Scientist: The target is an ASCH domain-containing protein from an unclassified Streptomyces.

Target sequence: MNSQSLYFHPDYLDAVRAGRKTTTVRFRDPVEAGPVSLVFELDEEVVLPGVVTQVTEKTVARLSDVDARADGFRDLAELHDRLRYHYPDIGPADTITVVHFRPVR

Starting minibinder: GIEEDKEELRRLFAAVNGKLPKFYRVDRILQRLADRIEELAPNSREARRLVRAYRRLGAEARILATQWGSAKTRKEKAEVIDAFREVGRRFAAQ

Predicted complex (target, then binder):
């Protein structure tokens, strides 16, 4: 139905449903505002309808604790750890996309 | 245990037709398998090589998950699936 999706580690589902995770940081992944399927890798895949409300860019070095909390993490250190978990070669000068989204339901 | 983890990995690598690969699940099981081997034989050179191989395969699965999420075309998605199958072949060769 929707042609755009965002693929998530299963650990993020609860935070997204609770509204604690309202952004996702992406690297080398063009994302457009508009309808999106939020897809979570559980044993039985969970798909939530959503909308990308805003897309901004900055370098990794410009991420802050405010960015981390919007991403569903306690602080910047946790956000950095999860970025390297997903993108092992990412560095402070790399440009990332901060994707703002919410589930429709 | 170790043999149960290996069997689950074989099943996850084999189950690509009609199902999305379980990239993050494969990584989790590979890391757990590496942890178990490291605990059982911490001073074995052979065990250390195997642990490094499994952890590397898990990291490759995580990279494939991000590539799957960013893939826009059928060709790009097929390339990720082919790469996931290769991770499976390298696992089986251990």
């Amino acid at each position: 139905m929707n042609s755009q999706s965002l693929y998530f580690h299963p650990d993020y589902l609860d935070a997204v449903r609770a509204g604690r995770k309202t952004t996702t940081v992406r690297f080398r992944d063009p994302v457009e505002a508009g309808p999106v399927s939020l897809v979570f890798e559980l044993d039985e895949e969970v798909v939530l309808p959503g909308v990308v409300t805003q897309v901004t860019e900055k370098t990794v070095a410009r991420l802050s604790d405010v960015d981390a909390r919007a991403d569903g993490f306690r602080d910047l250190a946790e956000l950095h750890d999860r970025l390297r978990y997903h993108y092992p070669d990412i560095g402070p000068a790399d440009t990332i996309t901060v994707v703002h989204f919410r589930p429709v339901r | 245990g170790i043999e149960e983890d290996k069997e689950e990995l074989r099943r996850l690598f084999a189950a690509v037709n009609g199902k999305l690969p379980k990239f993050y699940r494969v990584d989790r099981i590979l890391q757990r398998l590496a942890d178990r081997i490291e605990e059982l034989a911490p001073n074995s050179r052979e065990a250390r090589r195997l642990v490094r191989a499994y952890r590397r395969l898990g990291a490759e699965a995580r990279i494939l998950a991000t590539q799957w999420g960013s893939a826009k075309t059928r060709k790009e998605k097929a390339e990720v699936i082919d790469a996931f199958r290769e991770v499976g072949r390298r696992f089986a060769a251990q």

Colleague: Every structure and effect here comes from a computed prediction, not a measurement.

Scientist: Should Tyr24Trp+Thr66Asn be considered a gain-of-binding mutant? The binder's Tyr24 lies against target Tyr7, His9, Pro10, Glu41, Tyr85 and His86, hydrogen-bonding to His86. Its Thr66 touches His86 and Tyr87.

Colleague: No, it loses much of its predicted binding, so the starting design remains our baseline. Trp24 loses Tyr7, Tyr85 and the His86 hydrogen bond. Asn66 bonds to Tyr87 but leaves His86. Poorer packing may be responsible, though the two substitutions can't be separated.

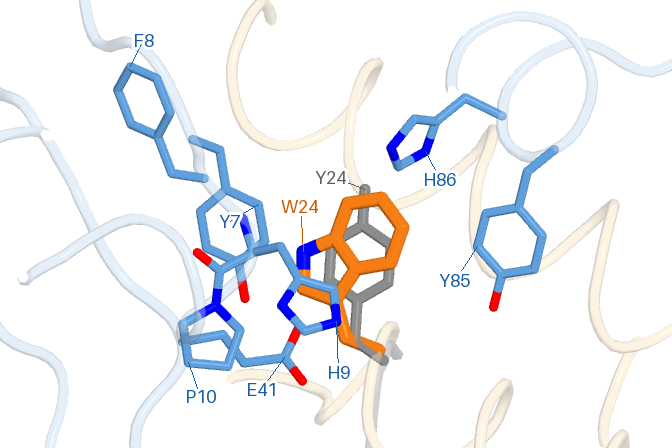
Tyr24Trp amid target Tyr7, His9, Pro10, Glu41, Tyr85 and His86, with the old side chain gray, the new orange and target residues blue. Each close-up shows one of several predicted models, with close polar atoms joined by dashes; a bond that most other predictions lack is treated as absent in the text.

Scientist: Would you expect Lys22Arg+Lys72His to help engagement? Both are in binder loops. Lys22 bonds to the target backbone at Leu42 and Asp43, while Lys72 pairs with Asp29 and bonds to Pro30's backbone.

Colleague: No, it should hinder engagement. Arg22 forms salt bridges with Glu41 and Asp43, but His72 only grazes the target. Histidine is shorter and mostly uncharged, so losing the Asp29 pairing may outweigh the new bridges.

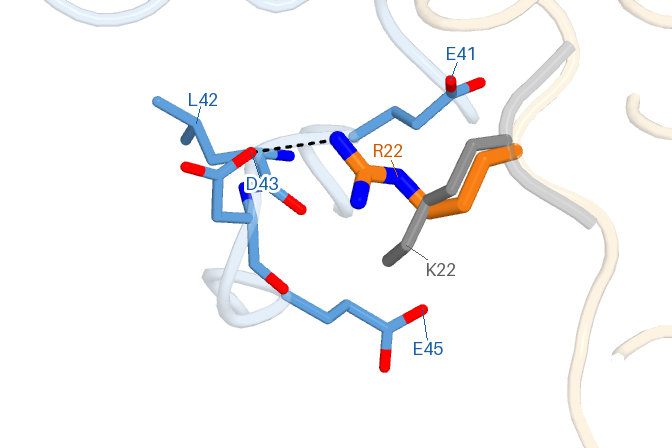
Lys22Arg beside target Glu41, Leu42, Asp43 and Glu45.

Scientist: Does Arg25Asn+Arg62Met strengthen or weaken the complex? Binder Arg25, in helix 2, bonds to target Glu41 through its backbone. Arg62, in helix 3, rests on Tyr85 and bonds to its backbone.

Colleague: It weakens the predicted complex greatly, leaving no reliable placement. Methionine can't donate arginine's hydrogen bond, and removing two positive charges may suit this acidic target poorly.

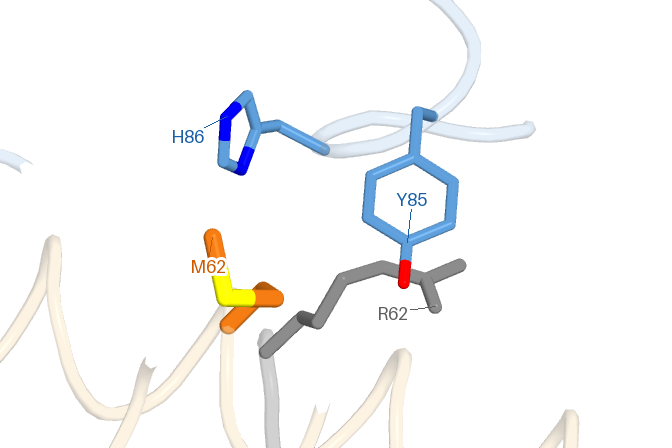
Arg62Met near target Tyr85 and His86.

Scientist: Does Leu20Gln+Gly69Glu strengthen the binder's hold? Its loop residue Leu20 touches target Tyr7, and Gly69 in helix 3 just brushes Ser5, Tyr7 and Asp29.

Colleague: No, predicted binding gets weaker. Gln20 adds a hydrogen bond to Tyr7, and Glu69 pairs with target Arg26. However, Glu69 also sits near Asp29, and repulsion between those acids could cancel the gains.

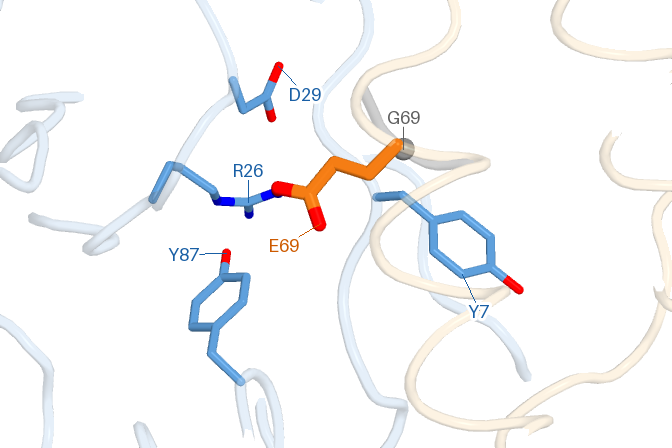
Gly69Glu among target Tyr7, Arg26, Asp29 and Tyr87.

Scientist: Would Asp27Asn+Arg62Lys count as gaining binding? Both binder residues hydrogen-bond to target Tyr85, Asp27 from helix 2 and Arg62 from helix 3.

Colleague: No, the predicted loss is large, with no trustworthy binding mode. Asparagine removes a charge, and lysine lacks arginine's flat, bond-donating tip. Tyr85 may need more exact partners than these.

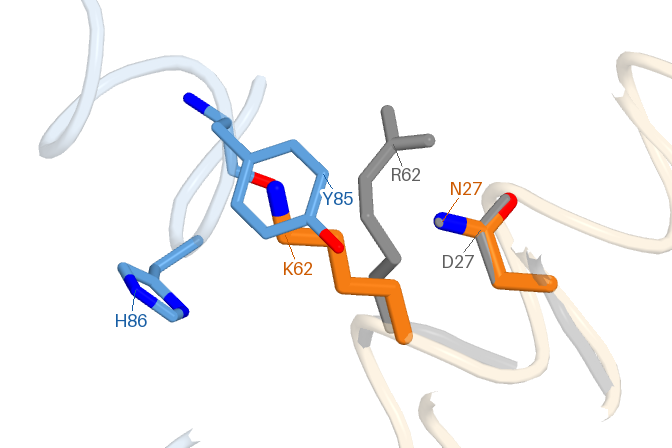
Asp27Asn+Arg62Lys overlaid on the baseline pose, by target Tyr85 and His86.

Scientist: Should Lys22Asn+Arg28Val help the binder engage? Its Lys22 lies along target Glu41 to Asp43, and its Arg28 hardly reaches His9 and Asp11.

Colleague: No, it should hinder engagement badly, and the model can't settle on a complex. Both substitutions shorten a side chain and remove a positive charge near target acids, which may matter together.

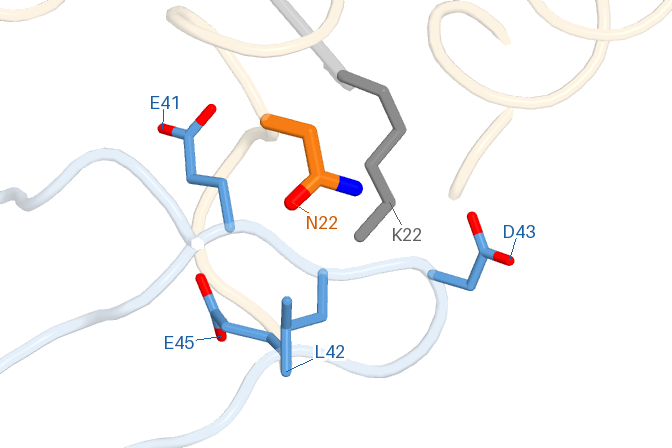
Lys22Asn next to target Glu41, Leu42, Asp43 and Glu45.

Scientist: Is the complex stronger or weaker with Asp27Glu+Ser70Ala? Binder Asp27 bonds to target Tyr85, and Ser70 in helix 3 touches Asp29.

Colleague: It is predicted to be stronger, and this becomes the baseline. Glu27 keeps the hydrogen bond and now also packs against Tyr85, probably through its extra reach. Ala70 still touches Asp29, and alanine favors helices, so either could contribute.

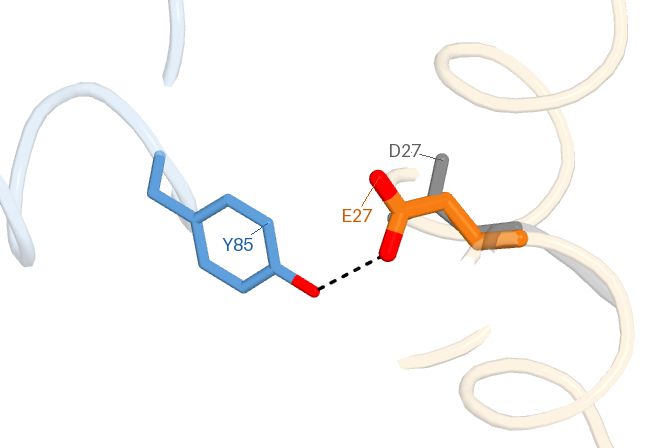
Asp27Glu beside target Tyr85.

Scientist: Does Tyr24Phe+Glu27Trp tighten the hold? Binder Tyr24 bonds to target His86 from within its cluster of rings, and Glu27 bonds to Tyr85.

Colleague: No, predicted binding gets far weaker, with no dependable pose. Phenylalanine lacks the hydroxyl for His86, and tryptophan puts a bulky ring where an acid met Tyr85. Either might be costly.

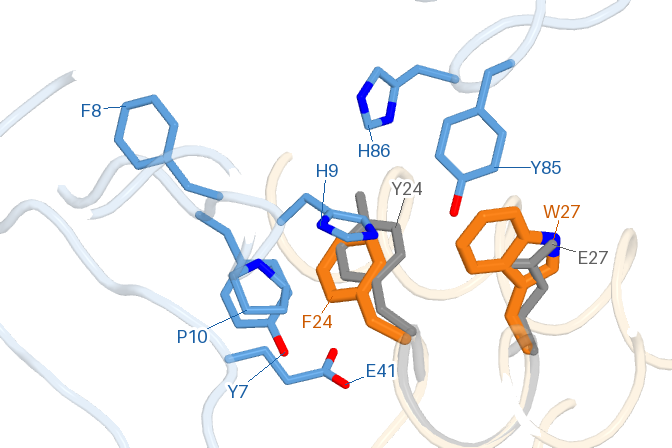
Tyr24Phe+Glu27Trp superimposed on the baseline pose, with target Tyr7, His9, Pro10, Glu41, Tyr85 and His86.

Scientist: Is Tyr24Phe+Ala70Leu a gain-of-binding mutant? That changes the binder's partner for His86 again, along with the alanine touching target Asp29.

Colleague: No, it loses heavily in the prediction and has no convincing placement. Two losses with Phe24 cast suspicion on it, but leucine could also crowd Asp29.

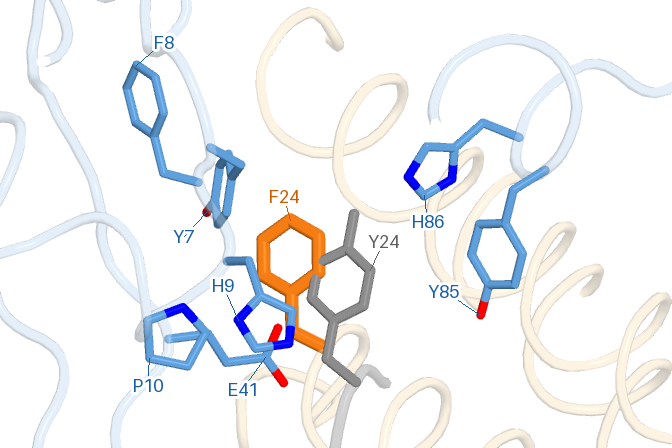
Tyr24Phe among target Tyr7, Phe8, His9, Pro10, Glu41, Tyr85 and His86.

Scientist: Would you expect Tyr24Arg+Trp68Phe to help? Binder Tyr24 spans the site from target Tyr7 to His86, and Trp68 in helix 3 leans on Tyr7.

Colleague: No, it should severely hinder engagement, and no credible complex emerges. Flexible, charged arginine probably replaces a ring poorly here, while the smaller Phe68 may cover less of Tyr7.

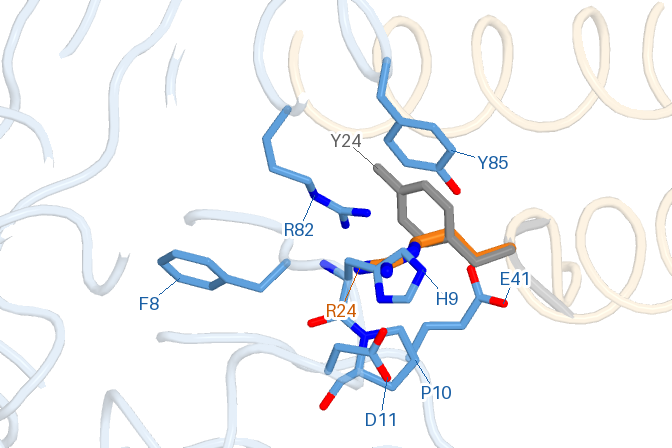
Tyr24Arg placed on the baseline pose, near target His9, Pro10, Asp11, Glu41, Arg82 and Tyr85.

Scientist: Does Leu20Arg+Tyr24Trp strengthen or weaken the complex? Binder Leu20 touches only target Tyr7, while Tyr24 has its broad packing and His86 bond.

Colleague: It strengthens the predicted complex and is carried forward. Arg20 keeps Tyr7 and adds a salt bridge to Glu41. Trp24 gives up Tyr7 and the His86 bond, but reaches Phe8 and retains Tyr85. Binder Phe23 also leaves Tyr7. The new charge pair and broad ring plausibly compensate. Trp24 is evidently tolerated here, so the first mutant's loss may reflect Asn66 or the different background.

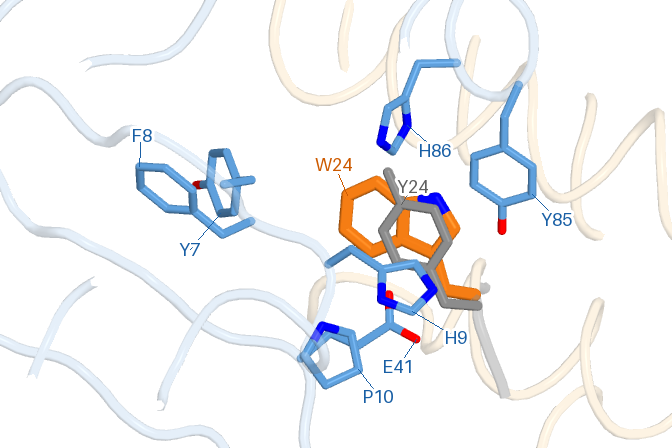
Tyr24Trp with target Tyr7, Phe8, His9, Pro10, Glu41, Tyr85 and His86.

Scientist: Does Trp24Ser+Ile63Met improve the binder's grip? Its Trp24 now fills the site between target Phe8 and His86, and Ile63 in helix 3 rests on Pro88.

Colleague: No, predicted binding falls sharply, and the placement becomes uncertain. Serine would leave most of the ring's space empty, which seems the likelier cause, although Met63 isn't tested alone.

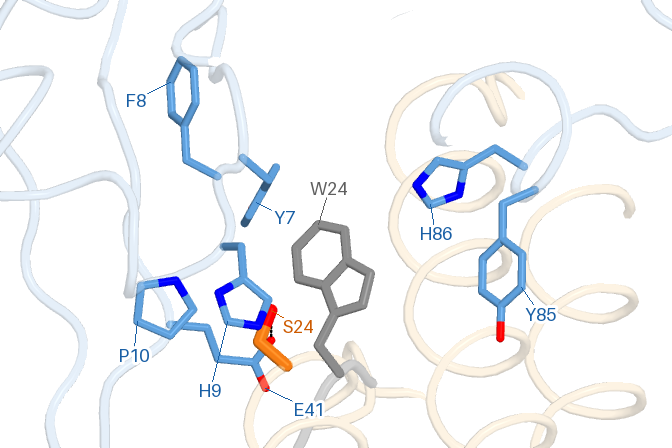
Trp24Ser amid target Phe8, His9, Pro10, Glu41, Tyr85 and His86.

Scientist: Should Arg20Trp+Ala70Gln be considered a binding gain? Binder Arg20 contacts target Tyr7 and Glu41, and Ala70 sits against Asp29.

Colleague: No, it loses a great deal of predicted binding. The binder shifts, and neither new residue holds a stable contact. Its Arg25, Thr66 and Lys72 also lose contacts with Asp43, His86 and Pro30, respectively. Added bulk and the missing salt bridge may dislodge it.

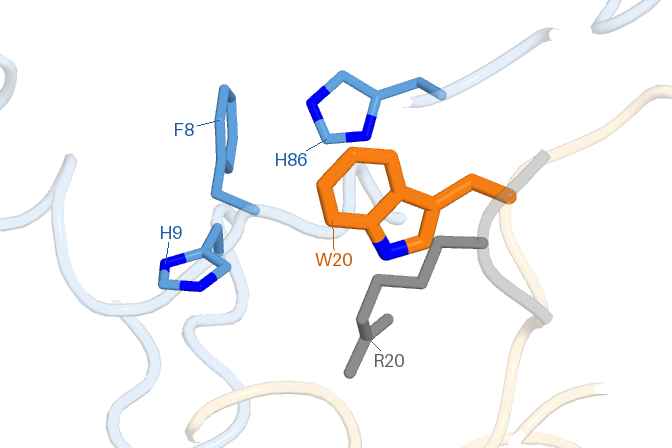
Arg20Trp with the baseline binder laid onto the new pose, near target Phe8, His9 and His86.

Scientist: Would Thr66Ser+Ala70Ser help engagement? In the binder's helix 3, Thr66 packs against target His86 and Tyr87, and Ala70 against Asp29.

Colleague: No, it should hinder engagement considerably. Ser66 and Ser70 bond to the target backbone at His86 and Arg28, and the binder's own Arg28 pairs with Asp11. Yet packing on His86 and Asp29 disappears. Those snug contacts may be worth more than polar bonds that compete with water.

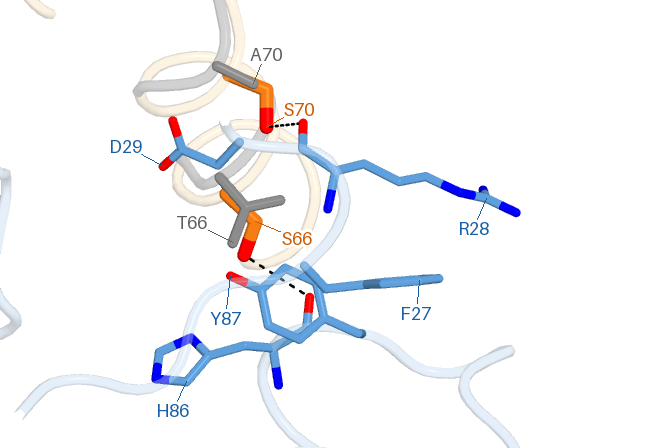
Thr66Ser+Ala70Ser by target Phe27, Arg28, Asp29, His86 and Tyr87.

Scientist: Does Arg25Lys+Trp68Tyr make the complex stronger or weaker? In this baseline, binder Arg25 pairs with target Asp43 besides bonding to Glu41, and Trp68 touches Tyr7.

Colleague: Stronger, by the prediction, so both substitutions join the baseline. Lys25 keeps the salt bridge and backbone bond, and Tyr68 stays on Tyr7. Binder Lys22 and Lys72 gain packing on Asp43 and Pro30, while Trp24 loses Pro10. These small shifts don't clearly explain the gain.

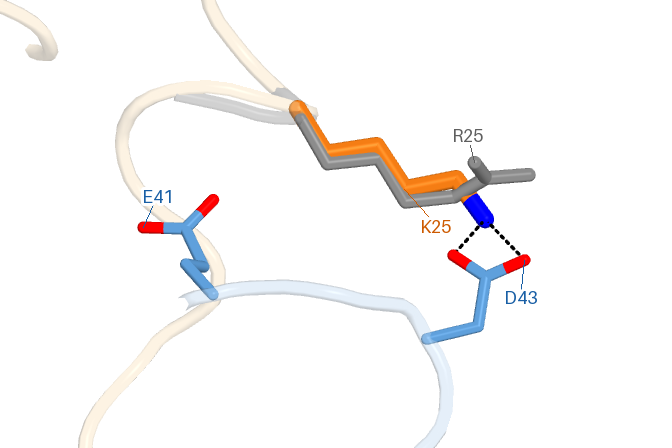
Arg25Lys beside target Glu41 and Asp43.

Scientist: Does Lys22Leu+Tyr68Trp strengthen the hold? Binder Lys22 packs against target Glu41 and Asp43 and bonds to the backbone of Leu42 and Asp43. Tyr68 lies on Tyr7.

Colleague: No, predicted binding stays roughly where it was, and the baseline stands. Leu22 retains only Glu41 packing, while Trp68 adds a hydrogen bond to Tyr7. The effects may offset, but Lys22's bonds appear dispensable in this setting.

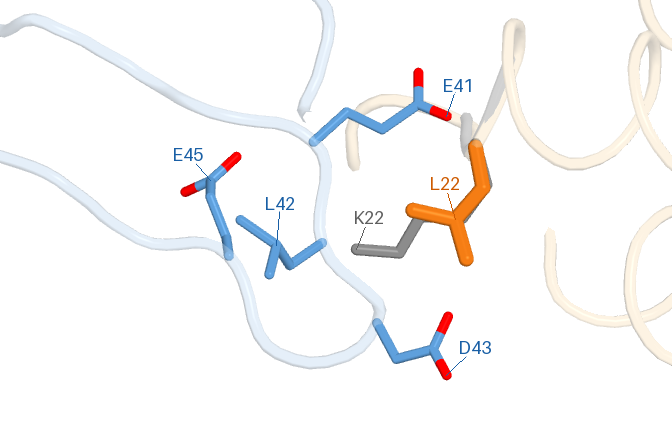
Lys22Leu near target Glu41, Leu42, Asp43 and Glu45.

Scientist: Is Lys22His+Phe23Asn a gain of binding? Binder Lys22 runs along that same acidic loop, and Phe23 in helix 2 bonds to target Glu41 through its backbone.

Colleague: No, it brings a large predicted loss. His22 touches only Asp43, Asn23 keeps the backbone bond, and binder Thr66 trades packing on His86 for a hydrogen bond. Since leucine was tolerated at 22, lost charge alone is an unlikely explanation. Phe23 may support the binder's own fold.

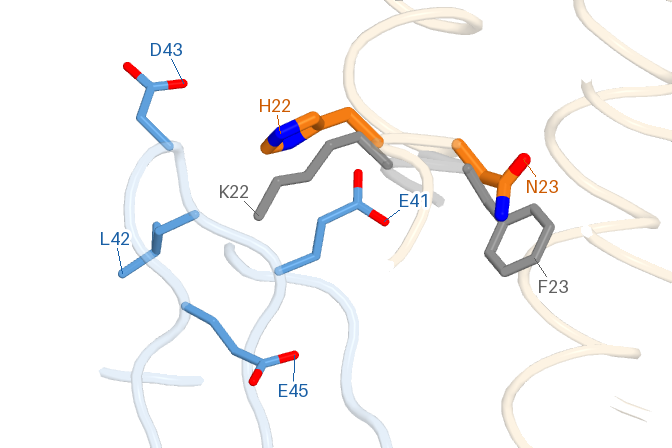
Lys22His+Phe23Asn alongside target Glu41, Leu42, Asp43 and Glu45.

Scientist: Would you expect Lys22Gly+Trp24Ile to help? Binder Lys22 meets the acidic loop, and Trp24 touches target Phe8, His9, Glu41, Tyr85 and His86.

Colleague: No, it should greatly hinder engagement, and the model finds no reliable arrangement. Glycine may loosen the binder's loop, and isoleucine probably can't cover the surface that a large ring does.

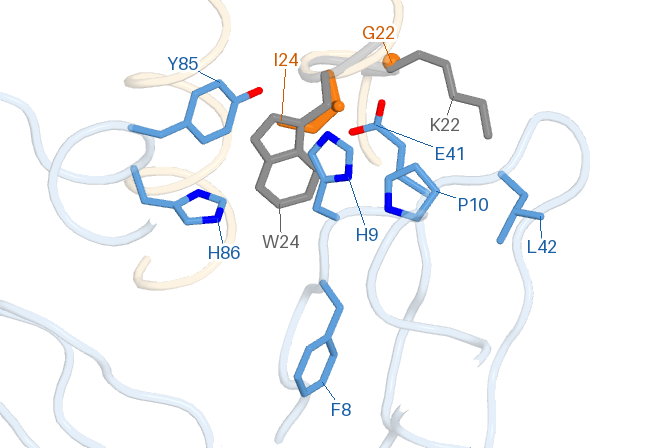
Lys22Gly+Trp24Ile overlaid on the baseline pose, with target Phe8, His9, Glu41, Leu42, Tyr85 and His86.

Scientist: Which design comes out best overall?

Colleague: The one carrying Leu20Arg+Tyr24Trp+Arg25Lys+Asp27Glu+Trp68Tyr+Ser70Ala. It is predicted to bind far better than the starting design, with a confidently modelled interface.

Final sequence: GIEEDKEELRRLFAAVNGKRPKFWKVERILQRLADRIEELAPNSREARRLVRAYRRLGAEARILATQYGAAKTRKEKAEVIDAFREVGRRFAAQ

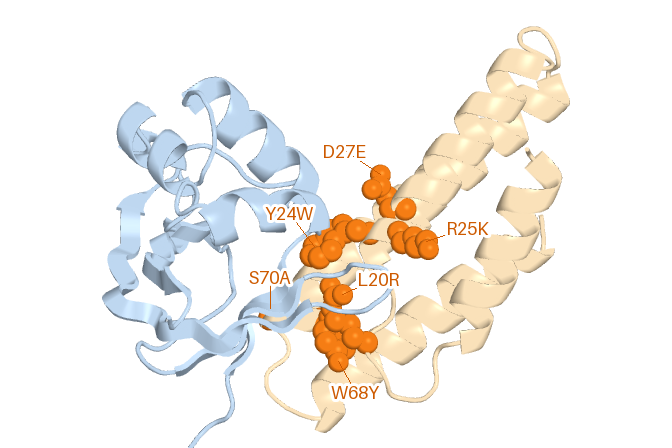
The whole final complex, with the target pale blue, the binder pale orange and side chains that differ from the start as orange spheres.

Scientist: So what does this target want from a binder?

Colleague: The predictions favor a large aromatic at binder position 24, tryptophan or tyrosine, against target His9, Tyr85 and His86, with the backbone of positions 23 to 25 bonding to Glu41. They favor positive side chains facing the target's acids: Arg20 for Glu41, Lys25 for Asp43 and Lys72 for Asp29. Position 22 takes lysine, though leucine can be tolerated.

Target Tyr85 is best served by binder Glu27 and Arg62. Ile63 and Thr66 pack along His86 to Pro88, tyrosine or tryptophan at 68 covers Tyr7, and a small alanine at 70 fits against Asp29.

The predictions argue against small or nonaromatic residues at 24, bulk at 70, an acid near Asp29, and trading close packing for extra hydrogen bonds. Because the substitutions all came in pairs, each single-position preference remains an inference.